Editing a nanobody against an archaeal NUDIX hydrolase

The starting design is a 115-residue nanobody that sets all three CDR loops against a NUDIX hydrolase from a Candidatus Aenigmatarchaeota archaeon.

Target sequence: MLKRFELHSTVAIVAKHKGKYLLVKRANKPFKGYWAVPGGHIDPGESAYEAAVREAKEEVGNGLQLEKRPAFSFVHDVYIAHRHHCLVFMAKVKDRGKIRAGSDAARLGFFTINQMRRMNLTDYTLLIINKLLENKL

Starting nanobody: QVQLQESGGGLVQPGGSLRLSCAASGSIADFHYMGWYRQPPGKQREWVATINNNGDTNYADSVKGRFAISRDNAKNTVYLQMNDLKPEDTAVYYCNALTLTSHSWGQGTQVTVSS

In silico complex, binder last:
Amino acid sequence: MLKRFELHSTVAIVAKHKGKYLLVKRANKPFKGYWAVPGGHIDPGESAYEAAVREAKEEVGNGLQLEKRPAFSFVHDVYIAHRHHCLVFMAKVKDRGKIRAGSDAARLGFFTINQMRRMNLTDYTLLIINKLLENKL
Amino acid sequence: QVQLQESGGGLVQPGGSLRLSCAASGSIADFHYMGWYRQPPGKQREWVATINNNGDTNYADSVKGRFAISRDNAKNTVYLQMNDLKPEDTAVYYCNALTLTSHSWGQGTQVTVSS
């Protein structure tokens, strides 16, 4: 009997500021203690854009301005036999002073590509950065 | 672009063991993730095991306790030790590497577990 794949829809936010990328340090499993782009699951009844705006506000505050359409999307396997369809939104830093880690988040920061080479990054964050560099975004 | 080459597959009886190798064309010291996937006959590719650049390992439930992933940075090679093999482990096994600049797959090596 063939097992059906479960596909989960998620969003991710890429904010590049002065050559650096906004990452958050995950507070919860999976990947607790790893750095990742902000993001999360799309809730029932939300558009992908609405989810991206909500996740950005929850995780990094009100200092970002998101593009309304995703720059790209991709499907990736996760360790536990799920597939995620991730829609990636680019964002501008509108007000750096309003960018703050959420109340239960560990930390946030802006990092260069060279800094990221030595960081513990989530697999989906690596896939996103890989695609951005491939597409020169 | 990283090139990956798997070896070590073959025919083995149930309960037997094999050790797969994945040789990379360049240094793996800064690779964030390396891992193994497999594609059973007539099924989609599924994750098996991952090792990150800190040596942390993770396994699919179906192989925990039987398979062990390891890496040798001096040889730029990742290994999958497969013990207590079962017919359901029959698949083409693929090596995978994920970095900031590349996401590479090997061409695969066949593992067949049969009487």

Numbering is sequential along each chain and follows no antibody scheme. In CDR1, His32 hydrogen bonds to the target backbone at Met116, Arg117 and Met119, and Tyr33 does so at Leu121. CDR2 reaches target Tyr34, Tyr79 and Asn120, while Leu98 and Leu100 of CDR3 lie against the helix carrying target Leu126. Every structure and effect here comes from a computer model's assessment of the interface, and none is measured. Each variant is compared with the parent sequence, the best design up to that point.

Q: Could you tell me whether Tyr33Leu, Thr50Asp and Asn54Thr together improve affinity for the target?

A: No, predicted affinity drops. Binder Leu33 still meets target Asp123 and Leu126 but has no hydroxyl to bond with the Leu121 backbone. Binder Asp50 largely lets go of target Tyr79, while Thr54 preserves the bond to target Asn120. Binder His32 and Thr99 each lose a hydrogen bond as well. The cost cannot be assigned to one edit.

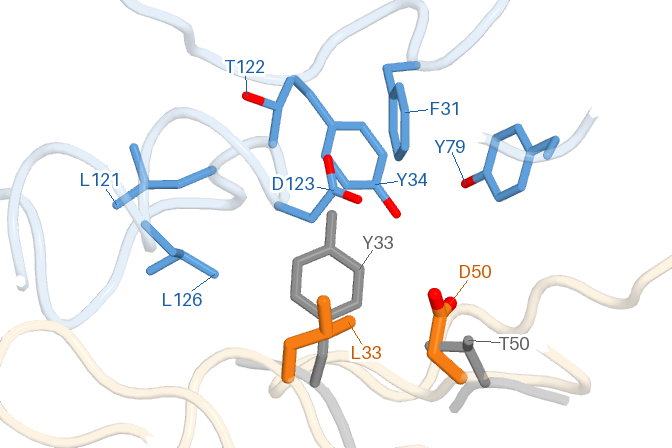
Tyr33Leu and Thr50Asp near target Tyr79, Leu121 and Asp123, with old side chains gray, new ones orange and target residues blue. Dashes in these pictures mark polar contacts in a single prediction; a bond that most other predictions lack is treated as absent in the text.

Q: If Tyr33Trp and Asn54Gly were adopted, would they be worth keeping?

A: No, modelled binding declines. Binder Trp33 retains the backbone bond to target Leu121 and reaches target Phe31 and Tyr34, but Gly54 gives up the bond to target Asn120. Either that loss or the bulk of the indole may outweigh the added aromatic contact.

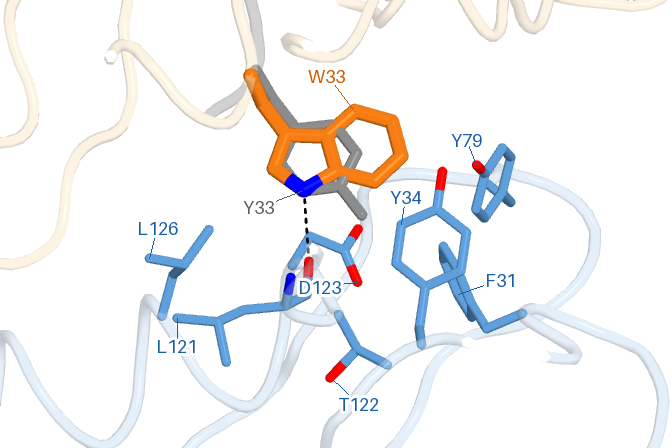
Tyr33Trp with target Phe31, Tyr34, Leu121 and Leu126.

Q: Does the Leu98Arg variant still hold onto the target as well as before?

A: No, it is predicted to hold on far less well. Binder Leu98 rests against target Asp123, Leu126 and Leu127, whereas the arginine variant cannot be placed reliably. A long, charged side chain probably suits this leucine patch poorly, even with an aspartate nearby.

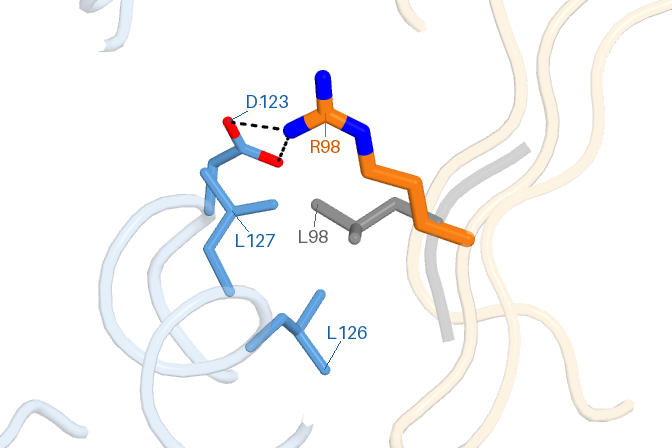
Leu98Arg with target Asp123, Leu126 and Leu127.

Q: After Tyr33Asn, how well does this binder bind?

A: About as well as before, by prediction, so the parent sequence stays. Binder Asn33 keeps the backbone bond to target Leu121 and adds a hydrogen bond to Asp123. Framework Tyr37 and Arg45 engage target Asp77, and binder Asn58 meets target Phe31, but bonds to target Met119 and Asn130 are lost. These changes may cancel out.

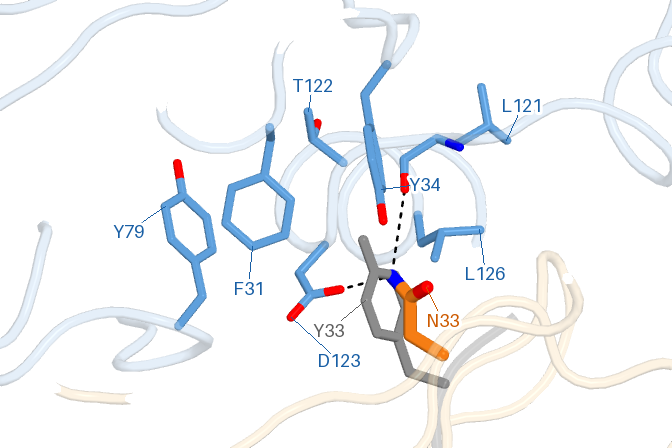
Tyr33Asn with target Leu121, Asp123 and Leu126.

Q: Does the binder bind the target better with Asn52Ser, Asn53Ile and Ser102Ile?

A: Yes, it is predicted to bind better, and all three edits enter the parent sequence. The contacts hardly explain why. Binder position 52 loses its hydrogen bond to target Tyr34, position 102 loses its backbone bond to target Asn130, and Ile53 only grazes the target. The visible gain is that binder Asn54 settles against target Asn120.

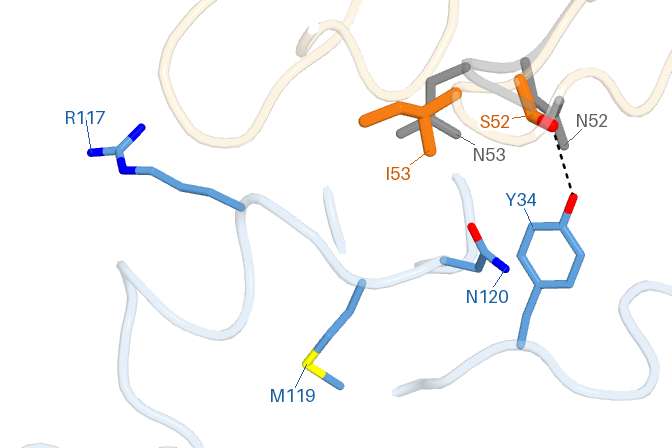
Asn53Ile and Asn52Ser with target Tyr34, Arg117, Met119 and Asn120.

Q: Could you say whether Asn54Ser improves affinity?

A: No, computed affinity is steady, and the edit is left out. In CDR2, serine replaces asparagine's close contact with target Asn120 by a hydrogen bond, so either small polar residue seems to serve.

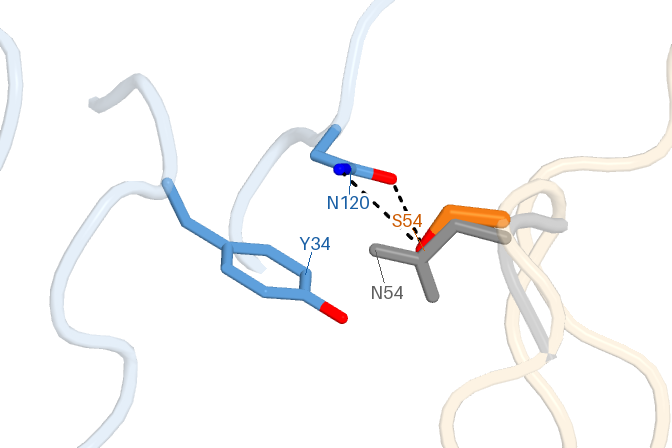
Asn54Ser with target Tyr34 and Asn120.

Q: Would Tyr33Gly, Thr101Pro and His103Thr be worth keeping for binding purposes?

A: No, predicted binding declines sharply. Glycine forfeits the tyrosine's contacts with target Leu121, Thr122, Asp123 and Leu126. In CDR3, Pro101 meets target Leu133 and Thr103 bonds to target Asn130, but the nanobody shifts and its Leu98 leaves target Leu127. Both emptying position 33 and constraining the loop with proline could contribute.

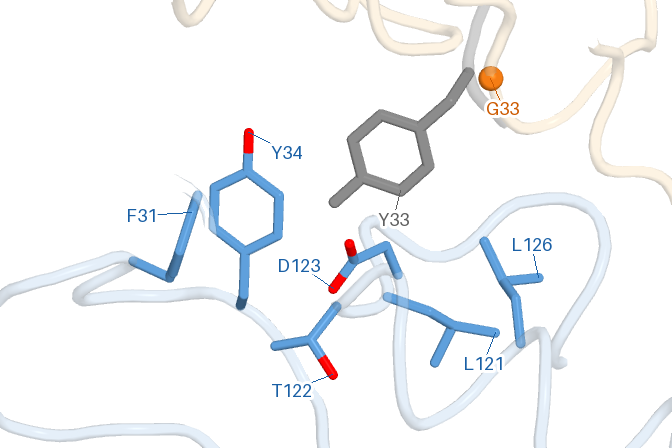
Tyr33Gly with target Leu121, Thr122, Asp123 and Leu126.

Q: Does the Leu98Met variant hold on as well as the parent sequence?

A: No, in the model it holds on less well. Methionine covers the same target Leu126 and Leu127, but neighbouring binder Thr99 loses its backbone bond to target Asn130. The more flexible side chain may seat CDR3 less firmly.

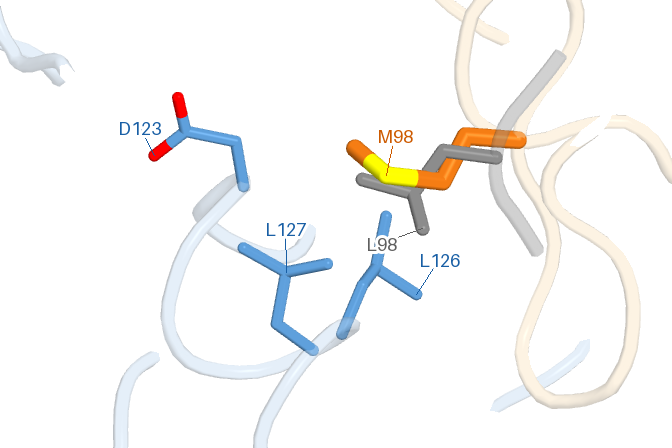
Leu98Met with target Asp123, Leu126 and Leu127.

Q: How well does the nanobody bind after Leu98Ile?

A: It is expected to bind less well. Isoleucine also lies against target Leu126 and Leu127, so the contacts leave the drop unexplained. Branching closer to the backbone may fit less comfortably, which suggests that shape matters alongside hydrophobicity.

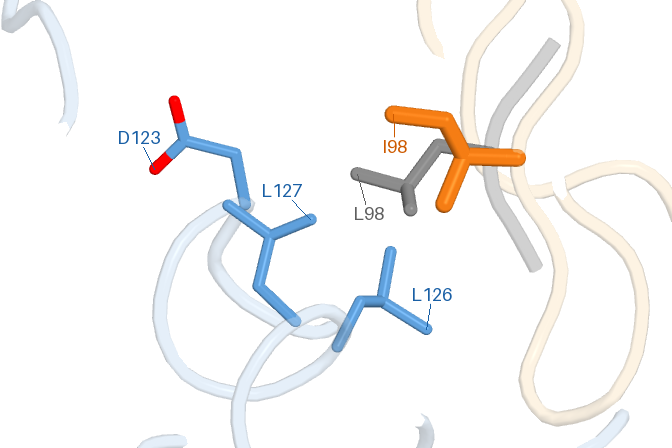
Leu98Ile with target Asp123, Leu126 and Leu127.

Q: Is binding better with Ser52Leu and Leu100Tyr?

A: No, it is predicted to be far worse, and no dependable binding arrangement emerges. In the parent sequence, Leu100 nestles among target Met116, Arg117, Leu126 and Ile129, while Ser52 skims target Tyr34. Both replacements are larger, so crowding at either site is plausible.

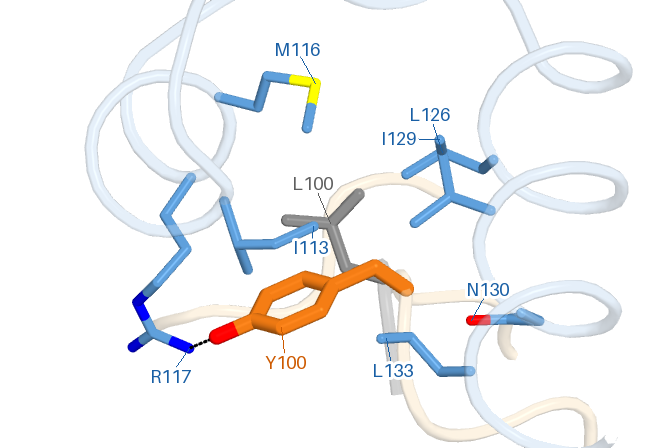
Leu100Tyr with target Met116, Arg117, Leu126 and Ile129.

Q: Could you tell me whether Tyr33Asn improves affinity in the present parent sequence?

A: Yes, predicted affinity improves, and the edit is carried forward. Binder Asn33 again bonds to target Asp123 and the Leu121 backbone. This time binder Trp47 gains contact with target Phe31, and binder Ser52 leans on target Tyr34 and bonds to Asn120, although binder Thr99 loses its bond to target Asn130. The same edit is neutral in the starting design, so its value depends on the edits adopted since, perhaps because a smaller residue lets Ser52 approach the target.

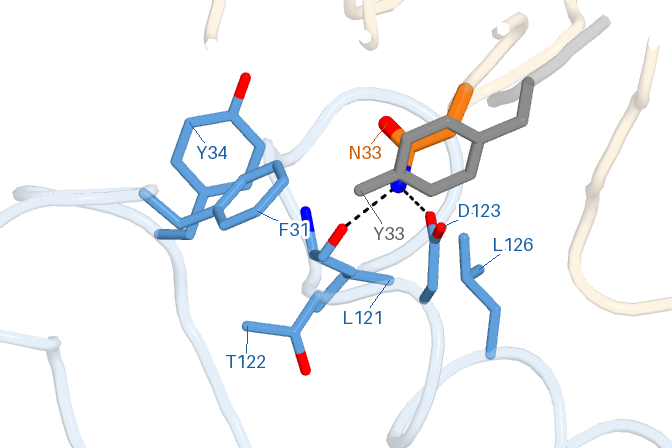
Tyr33Asn with target Phe31, Tyr34, Leu121 and Asp123.

Q: If Asn33Arg and Asn58Asp were adopted, would they be worth keeping?

A: No, computed binding falls steeply. Binder Arg33 keeps the backbone bond to target Leu121 but not the bond to Asp123. Binder Asp58 loses the asparagine's hydrogen bonds to target Tyr34 and the Phe31 backbone, possibly because a carboxylate lacks the amide's donor. Binder Trp47 and Ser52 also lose contacts in that region.

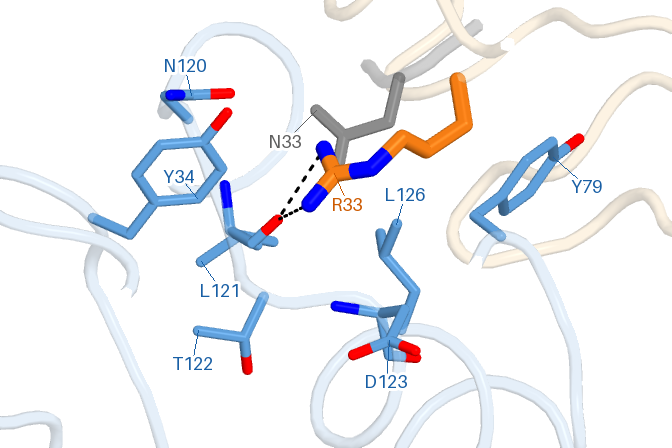
Asn33Arg with target Leu121, Asp123 and Leu126.

Q: With Ile53Leu, Asp56Ser and Leu100Asn, does the nanobody still hold on as well?

A: No, its predicted hold is far weaker, and its placement becomes uncertain. In the parent sequence, Ile53 contacts target Arg118, Asp56 bonds to target Tyr34, and Leu100 occupies a largely nonpolar pocket. A polar amide in that pocket is a likely cause, though this variant does not isolate it.

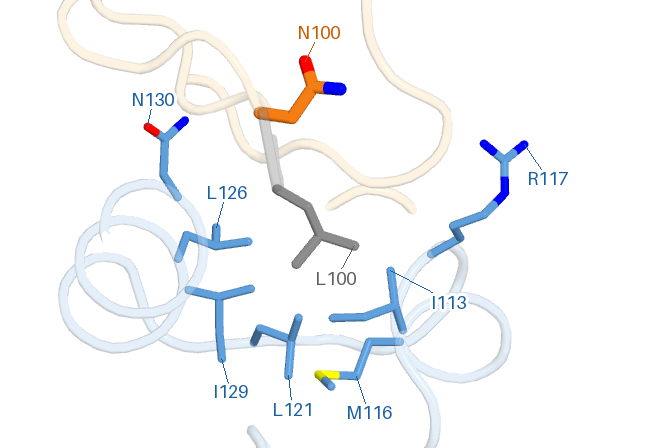
Leu100Asn laid onto the earlier design's pose, with target Met116, Arg117, Leu126 and Ile129.

Q: After Asp56Tyr, Leu98Asn and Leu100Asp, how well does this binder bind?

A: Far less well, according to the model. Binder Asn98 retains only target Asp123, Asp100 leaves the pocket, and the nanobody moves, breaking the bonds from its His32 to the target backbone. New contacts, including binder Tyr56 against target Tyr34 and Asn120, do not compensate. Making both CDR3 leucines polar probably removes a hydrophobic anchor.

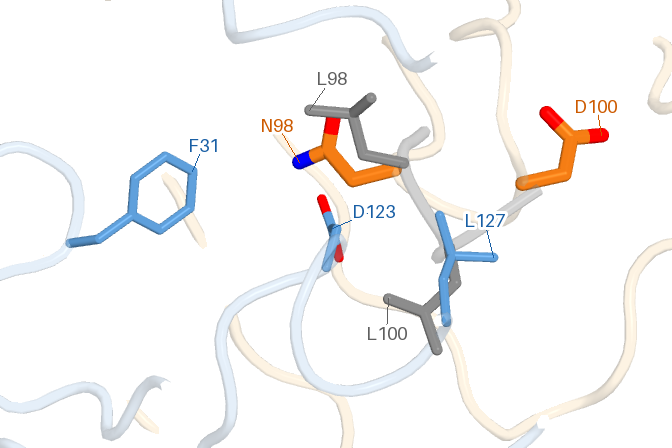
Leu100Asp and Leu98Asn, with the old binder laid onto the new pose, near target Phe31, Asp123 and Leu127.

Q: Does the binder bind the target better with Asp56Phe?

A: No, predicted binding is about the same, and Asp56 stays. This CDR2 position loses its hydrogen bond to target Tyr34, but the ring lies against target Tyr34 and Asn120, apparently an even trade.

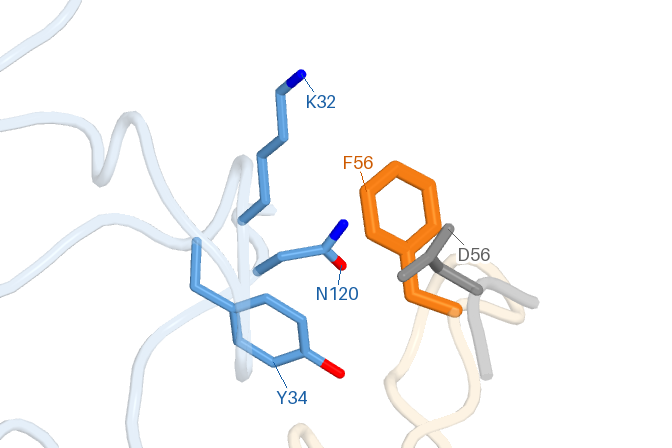
Asp56Phe with target Lys32, Tyr34 and Asn120.

Q: Could you say whether Asn33Arg with Asp56Val improves affinity?

A: No, modelled affinity drops greatly, despite a salt bridge from binder Arg33 to target Asp123. Binder Val56 scarcely reaches target Tyr34, and binder Trp47, Ser52 and Asn58 lose packing against target Phe31 or Tyr34. Both Arg33 variants loosen this aromatic patch, hinting that the long side chain props it away, though each carries a second edit.

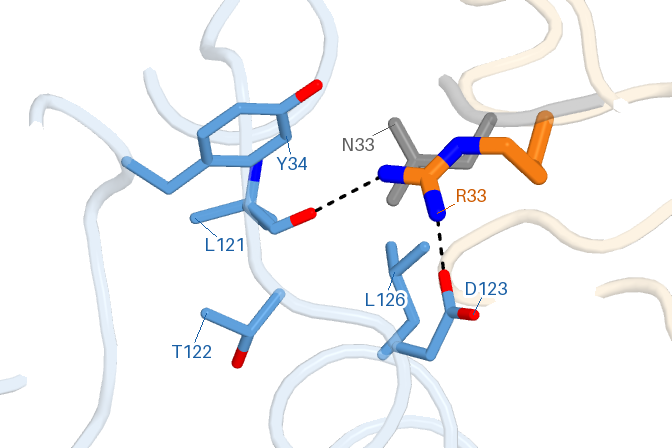
Asn33Arg with target Tyr34, Leu121 and Asp123.

Q: Would Asp56Gln be worth keeping?

A: Not especially; computed binding barely changes, and the parent sequence stands. Glutamine stays against target Tyr34 but bonds instead to target Asn120 and the Lys32 backbone. The position appears to accept quite different chemistries.

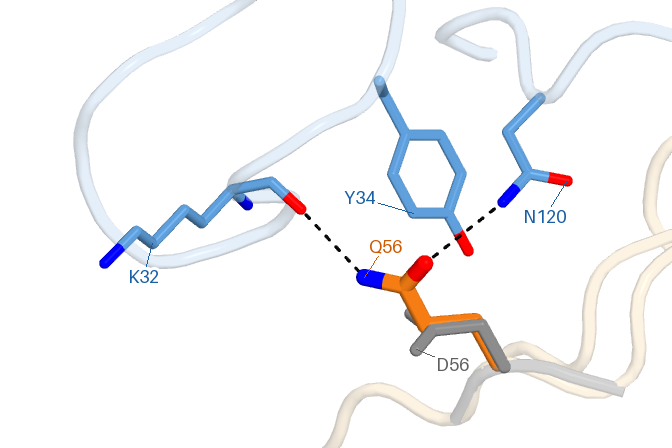
Asp56Gln with target Lys32, Tyr34 and Asn120.

Q: Does the variant with Thr99Ser and Ile102Glu hold onto the target as well as before?

A: Yes, it is predicted to hold on even better, and both edits are kept. These CDR3 positions only brush the target near Asn130, before and after, and binder Asn33 loses its contact with target Leu126, so the contacts do not explain the gain. More polar residues may simply suit the edge of the interface.

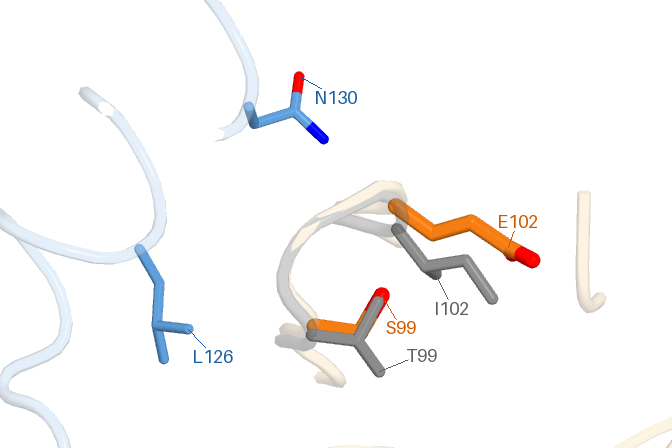
Thr99Ser and Ile102Glu with target Leu126 and Asn130.

The best design overall carries Tyr33Asn, Asn52Ser, Asn53Ile, Thr99Ser and Ser102Glu, and is predicted to bind far better than the start.

Final nanobody: QVQLQESGGGLVQPGGSLRLSCAASGSIADFHNMGWYRQPPGKQREWVATISINGDTNYADSVKGRFAISRDNAKNTVYLQMNDLKPEDTAVYYCNALSLTEHSWGQGTQVTVSS

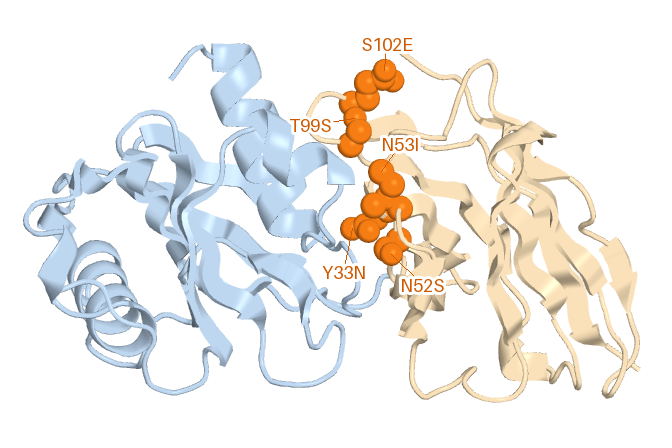
The whole final complex, with the target pale blue, the binder pale orange and side chains that differ from the start as orange spheres.

Against this target, the predictions favor a hydrophobic CDR3 anchor beside a network of hydrogen bonds. Binder position 98 does best as leucine on target Leu126 and Leu127, where even methionine and isoleucine fall short. Binder Leu100 fills the pocket by target Met116 and Ile129, and every variant replacing it fares far worse, although always alongside other edits. In CDR1, His32 holds the target backbone at Met116 and Arg117, and a compact asparagine at 33, bonding to target Leu121 and Asp123, is favored in the edited background.

Around target Phe31, Tyr34 and Asn120, the favored design uses binder Trp47 with small polar residues at 52, 54 and 58. There is some latitude here, since 54 accepts serine and 56 accepts phenylalanine or glutamine. The predictions argue against charged or polar residues at binder 98 and 100 and, less conclusively, against glycine or arginine at 33 and aspartate at 58.